Target, the sulfur relay protein DsrC from Pseudonocardiaceae (possibly one domain of it): MAQKTYGRTEVAANDEGFLTNPSDWSDDVALGIANEYGVPELTDEHWAIIRCVREAHDQNRAIPPLRALSTKSGVSMRQMHQLFPSGAVLAQIARIAGVSKPTTCL

Starting design, a 68-residue minibinder: QAALSDEETDEAYEDLYRFYEEFEREAERGASRAARRRRALRILRFAKQHFDPEIYERIRRRLERILQ

Backbone model:
């Protein structure tokens, strides 16, 4: 477990960079994690995805599949590819949203 | 450049994301650079078939950075 600093905020993260204390998450932490991926700002489309992930995770501790996330957020699959440049996109979205690592990749 | 239906577009992206994940897992398991290059070329062949040139080029650049 390691401490990471995003802006002026110090947070605890596991070896893969996922937050271990959900209350550490904030808009600034989300942006800081996004900056690590080379995403310089979080647009309305990013936040639509992030909100959907956080809401779903609050309800059942799960992250929706990418197609479901696209439908609920109104952000197309094409846009998600542009917004989130990692190959492991669901894990990237989970880190930025401050939720636990998804159990199965897609 | 033919327009795909929404369902066909979603299927192509789901396949692409699965291929990315498999590609990363192969690296974690110590796949040789030659094997990783061959997998990348298969992903690019798929991408050329299913996406317009702009998206294909984004995929190519992403794979190239990962291989470096």
């Amino acid at each position: 477990m390691a401490q990471k600093t995003y802006g002026r905020t110090e947070v605890a993260a596991n070896d893969e960079g996922f937050l271990t204390n959900p209350s550490d998450w904030s808009d600034d932490v989300a942006l800081g994690i996004a900056n690590e991926y080379g995403v310089p700002e979080l647009t309305d489309e990013h936040w639509a995805i992030i909100r959907c992930v956080r809401e779903a995770h609050d309800q059942n501790r799960a992250i929706p599949p990418l197609r479901a996330l696209s439908t609920k957020s109104g952000v197309s699959m094409r846009q998600m590819h542009q917004l989130f440049p990692s190959g492991a996109v669901l894990a990237q979205i989970a880190r930025i949203a401050g939720v636990s690592k998804p159990t199965t990749c897609l | 450049q033919a327009a795909l239906s929404d369902e066909e577009t979603d299927e192509a992206y789901e396949d692409l994301y699965r291929f990315y994940e498999e590609f990363e897992r192969e690296a974690e398991r110590g796949a040789s650079r030659a094997a990783r290059r061959r997998r990348a070329l298969r992903i690019l062949r798929f991408a050329k078939q299913h996406f317009d040139p702009e998206i294909y080029e984004r995929i190519r650049r992403r794979l190239e950075r990962i291989l470096q």

The site on the target includes helical residues L66, R67, M77, R78, H81, Q82 and V89, along with loop residues S76, F84 to A88, and T104. All structures here are computed, and each outcome is read from those models rather than measured. Every step changes the incumbent, the best binder so far.

## Step 1: Y17E, Y20N, R62I

Two tyrosines in the binder's helix 1 become more polar, and an arginine in helix 3 becomes hydrophobic. The starting design has no reliable placement on the target, so their original contacts are unknown. The variant ranks lower and cannot be placed either.

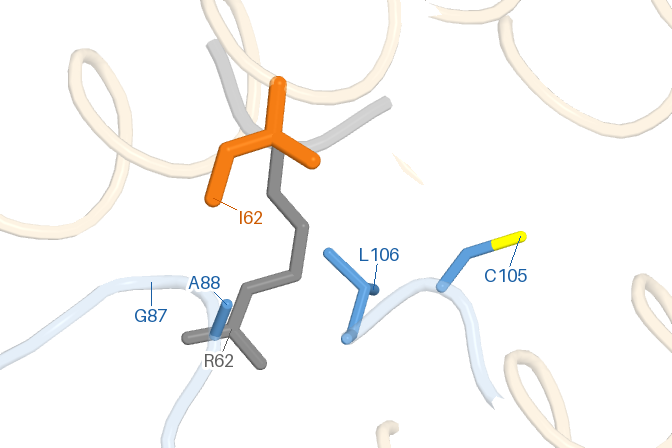
R62I near target G87, A88 and C105, with the old binder laid onto the new pose (old side chain gray, new orange, target residues blue). In every panel, a dashed line is a polar contact in that particular model; the description keeps to bonds found in a majority of the models.

## Step 2: D10A, E21Q, R25Y

Helix 1 gives up three charged side chains. The predicted effect is negative, with no dependable contacts to explain it.

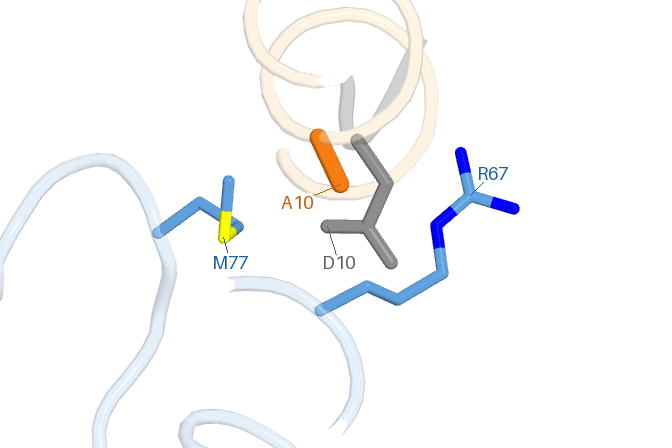
D10A beside target R67 and M77.

## Step 3: Y13R, Y17W, D52T

Arginine and tryptophan replace two helix 1 tyrosines, and a binder loop loses an acid. The variant underperforms in silico, and its position remains uncertain.

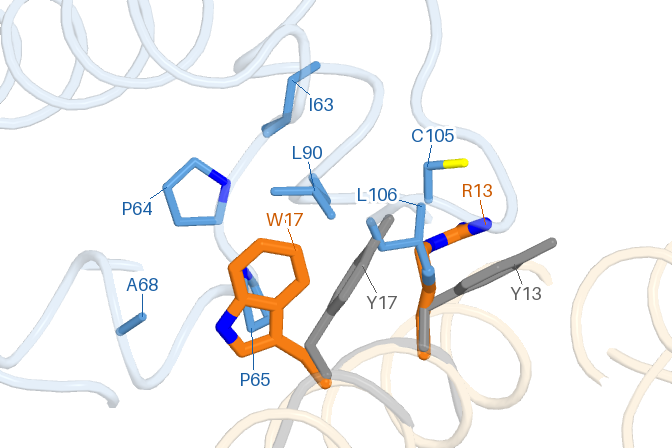
Y17W and Y13R near target P64, P65 and L90, with the old binder overlaid on the new pose.

## Step 4: Y13I, E14Y, Y17Q, Y20S

Helix 1 loses three tyrosines and gains one. This is computed to be unfavorable, again without a settled interface.

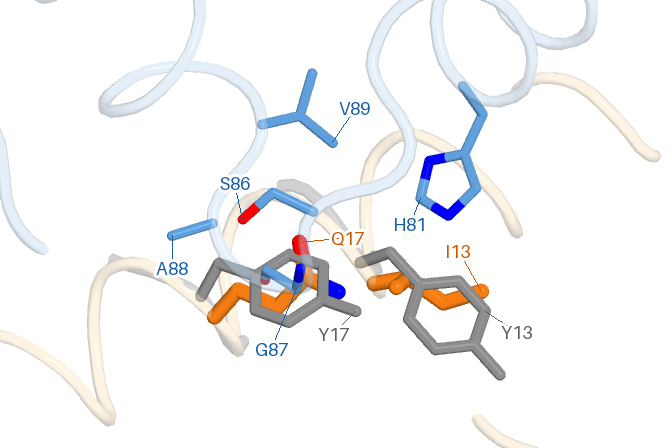
Y17Q and Y13I near target H81 and V89, with the old binder overlaid on the new pose.

## Step 5: E14F, Y20T, E54L

Two binder glutamates turn hydrophobic, and Y20 shrinks to threonine. The design ranks lower, and the model is too uncertain to show why.

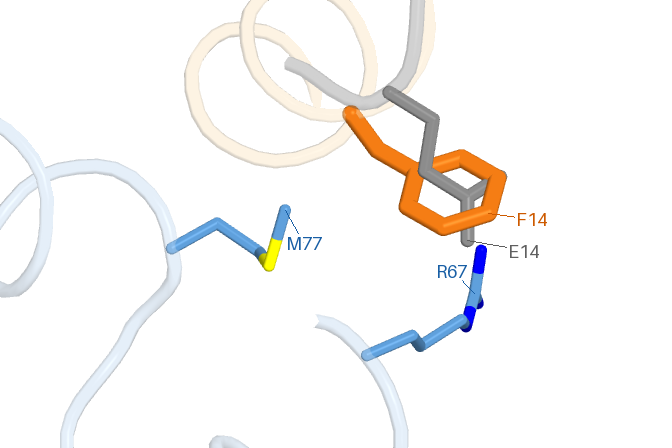
E14F beside target R67 and M77.

## Step 6: E11K, E21K, E54G

Two charges reverse on helix 1, and glycine enters helix 3. These changes are expected to reduce affinity. No clear binding mode emerges, and the starting design remains the incumbent.

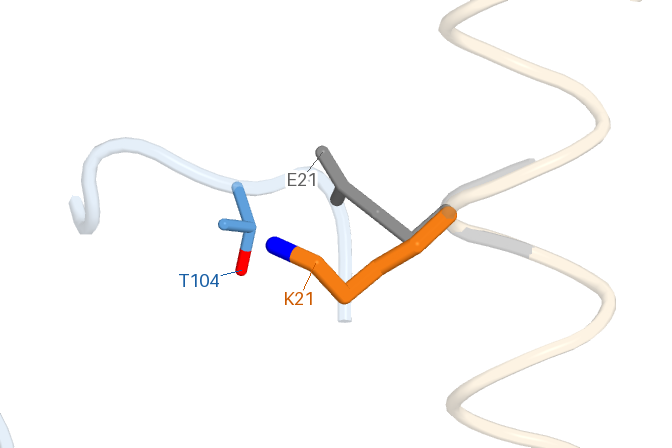
E21K near target T104, with the old binder overlaid on the new pose.

## Step 7: D10E, E11D, Y17M, R25E

On helix 1, neighboring acids swap lengths, a tyrosine becomes methionine, and an arginine becomes acidic. None of the old residues has a known partner. The predicted effect is strongly positive, and this becomes the incumbent.

The binder now has a defined pose. Its E10 lies against target S76 and M77 and hydrogen bonds to the backbone of M77 and R78, while its own backbone bonds to target R67. Binder D11 forms a salt bridge with R67, and M17 nestles among target L66, M77, H81 and V89. E25 makes no steady contact. The longer acid at 10 and the flexible hydrophobe at 17 plausibly anchor the helix, though no change is isolated.

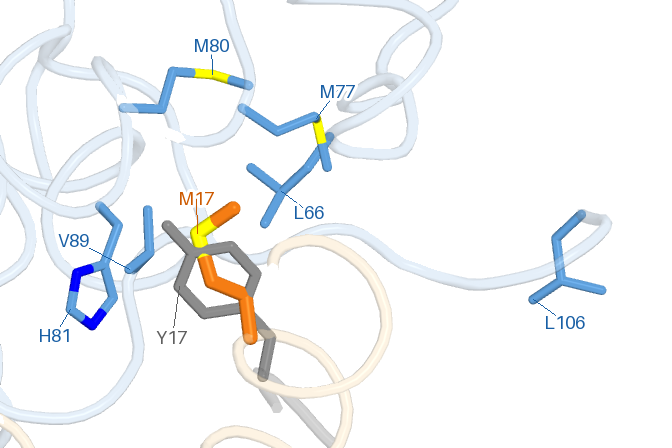
Y17M among target L66, M77, H81 and V89.

## Step 8: Y20E, E22R, A27V

Binder Y20 rests against target H81 and hydrogen bonds to it, while E22 and A27 have no steady partners. The variant underperforms the incumbent in silico.

E20 keeps the hydrogen bond and touches target G87. Binder R62 gains a bond to H81 but loses one to the target F84 backbone, and binder E21 lets go of target A88 and L90. Those losses may account for the result.

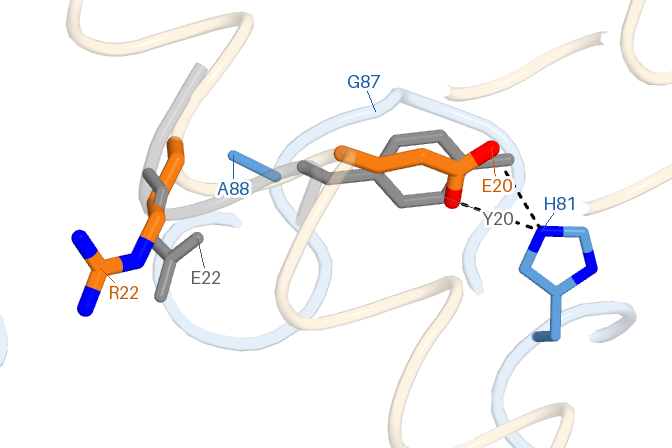
Y20E and E22R with target H81, G87 and A88.

## Step 9: Y20E, E24V, I55E

Binder Y20, the partner of target H81, changes again, now alongside E24, which touches target A88, and I55, which has no steady contact. The design ranks higher and becomes the incumbent.

E20 both bonds to and leans on H81, V24 covers target G87 and A88, and E55 only grazes H81 and Q82. Binder R58 and R62 gain hydrogen bonds to H81, though E21 loses its bond to the target L90 backbone. Valine may suit the small, nonpolar loop residues better than glutamate does. Since step 8 shares Y20E, the accompanying changes seem to make the difference.

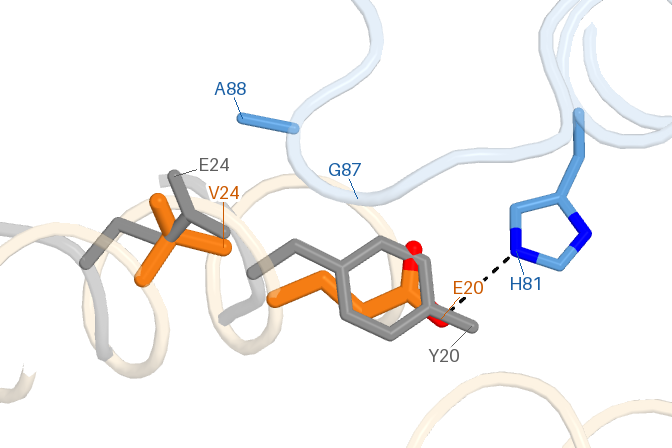
Y20E and E24V with target H81, G87 and A88.

## Step 10: E10S, E14A, E20D

Three binder glutamates shorten: E10 holds the target backbone at M77 and R78, E14 pairs with target R67, and E20 bonds to H81. The result is computed to be highly unfavorable. The defined pose is lost, perhaps because the shorter side chains cannot reach these partners.

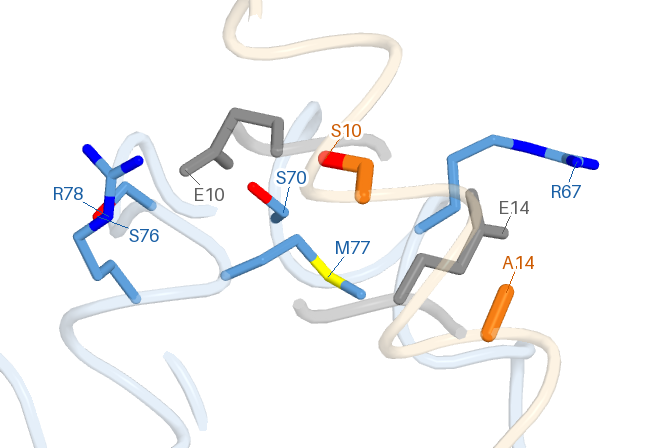
E10S and E14A near target R67, M77 and R78.

## Step 11: E10W, L16F, E55M

Aromatics replace the backbone-gripping E10 and L16, which touches target H81, and the peripheral E55 becomes methionine. This variant ranks far lower and has no reliable placement. Tryptophan cannot accept hydrogen bonds as glutamate does, which is one possible cause.

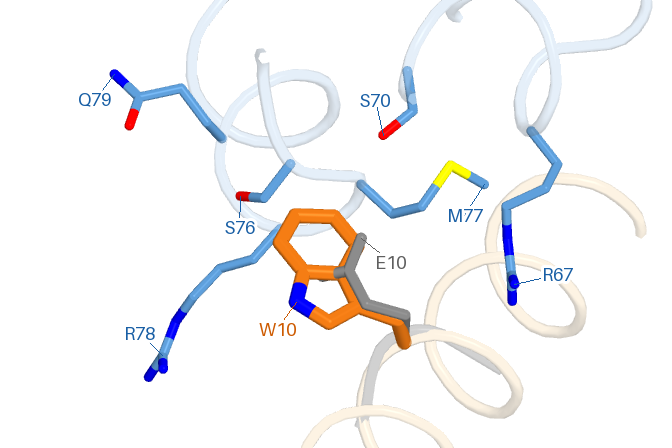
E10W near target S76, M77 and R78, with the variant laid onto the earlier pose.

## Step 12: M17V, E21Y, R62K

Binder M17 sits on the hydrophobic patch, E21 touches target A88, and R62 bonds to the target backbone at H81, F84, P85 and G87. The predicted effect is about neutral, so the incumbent stays.

V17 reaches only target L66 and V89, and K62 only G87. Meanwhile Y21 touches target A88 and C105, and binder E25 gains a salt bridge with target K101. Gains and losses may cancel.

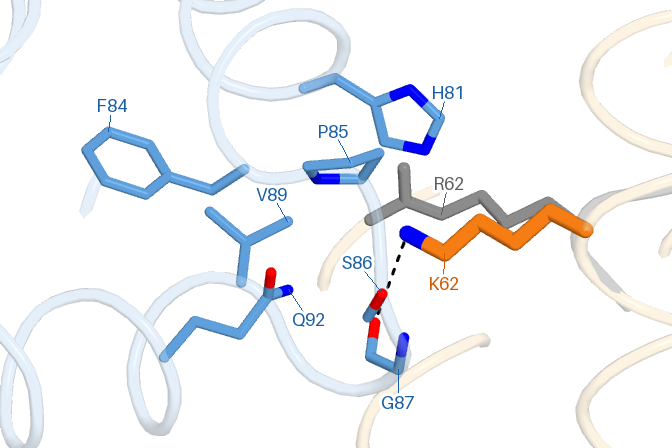
R62K beside target H81, F84, P85 and G87.

## Step 13: E10D, M17Y, E20Y, V24E

Four binder positions revert to their starting residues: E10 at the target backbone, M17 on the hydrophobic patch, E20 at H81, and V24 over G87 and A88. The reversion is expected to reduce affinity.

D10 lacks the hydrogen bonds of E10, probably for want of reach. Y17 misses target M77, and E24 misses A88. Binder D52 and E54 gain salt bridges to target R78, apparently without compensating. A pose survives, so it does not strictly require E10 or M17.

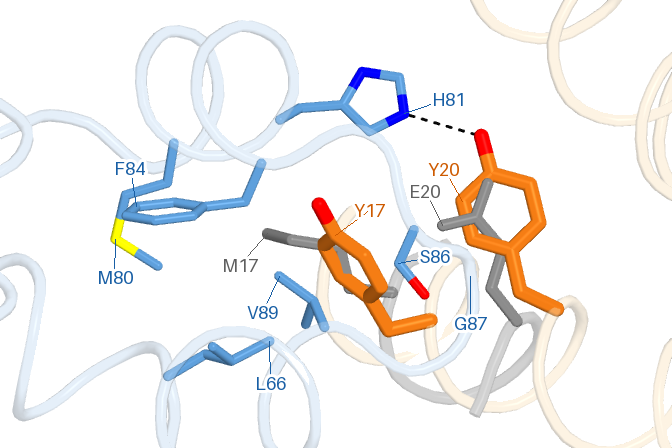
M17Y and E20Y with target L66, H81, G87 and V89.

## Step 14: E21R, E25L, E55K, R58N

Binder E21 touches target A88, E25 and E55 merely brush the target, and R58 bonds to H81 and lies against Q82. The variant underperforms by a wide margin in silico, and its placement becomes uncertain. Losing R58 could matter, as could added positive charge near a site bearing R67 and R78.

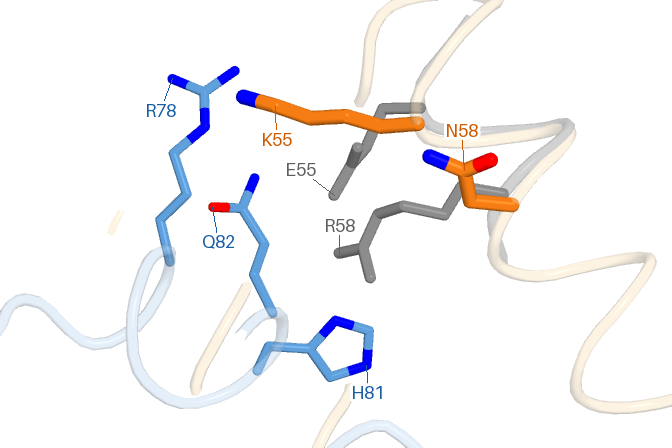
R58N and E55K near target R78, H81 and Q82, with the variant laid onto the earlier pose.

## Step 15: E10Q, D11F, L16H, R62I

All four binder residues engage the target: E10 at M77 and R78, D11 at R67, L16 at H81, and R62 along the following loop. The predicted effect is strongly negative, leaving no dependable pose. Phenylalanine cannot form the salt bridge, nor isoleucine the side-chain hydrogen bonds, so several anchors probably fail together.

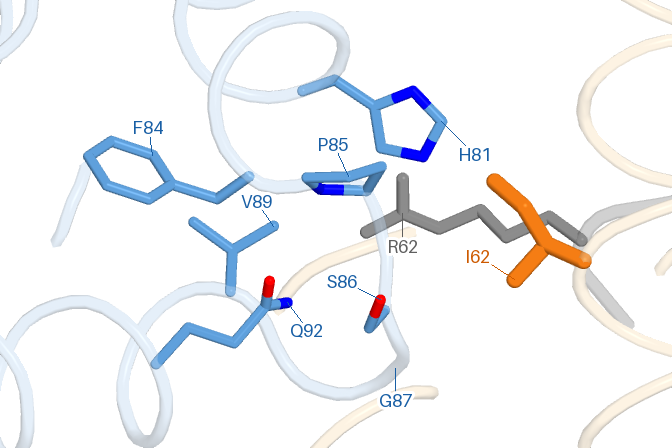
R62I near target H81, F84, P85 and G87, with the variant laid onto the earlier pose.

## Step 16: T9A, E10D, M17Y, E20Y

Binder T9 has no steady partner, whereas E10, M17 and E20 span target M77 to H81. The design ranks lower.

D10 only touches M77. Y17 adds hydrogen bonds to the target backbone, and Y20 bonds to H81, but binder R58 and R62 lose their bonds to the H81 side chain. R58 also sits near the like-charged target R78. As in step 13, the bonds missing at position 10 may contribute.

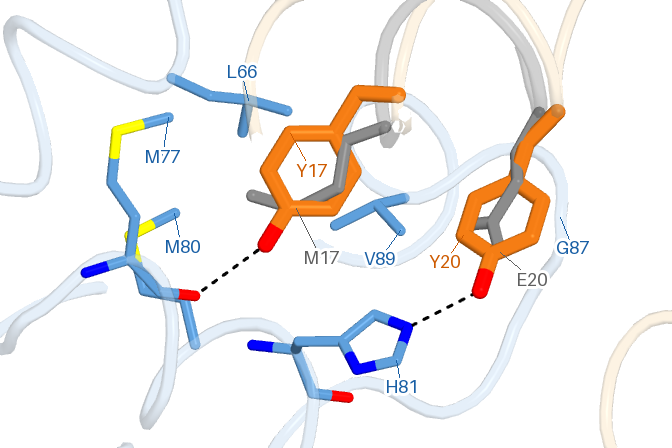
M17Y and E20Y with target L66, M77, H81 and V89.

## What the target wants

The best design comes from step 9 and carries D10E, E11D, Y17M, Y20E, E24V, R25E and I55E. It ranks far higher than the start and has a confidently predicted interface.

Final sequence: QAALSDEETEDAYEDLMRFEEEFVEEAERGASRAARRRRALRILRFAKQHFDPEEYERIRRRLERILQ

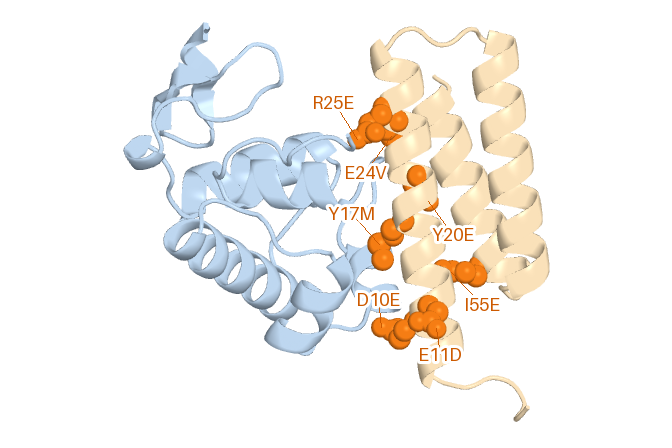
The final complex, with the target pale blue, the binder pale orange, and side chains that differ from the start as orange spheres.

The predictions favor an acidic helix 1 with well-placed hydrophobes: glutamate at 10 for the target backbone at M77 and R78, acids at 11 and 14 for R67, methionine at 17 for the L66, M77 and V89 patch, and valine at 24 over G87 and A88. Binder Y13, L16, E20 and R58 surround target H81, while arginine at 62 ties helix 3 to the target's loop backbone.

Because the changes come in groups, these preferences are inferred. The models disfavor combinations that shorten or remove the interface acids, put a hydrophobe at 10 or 62, or make the binding face more positive.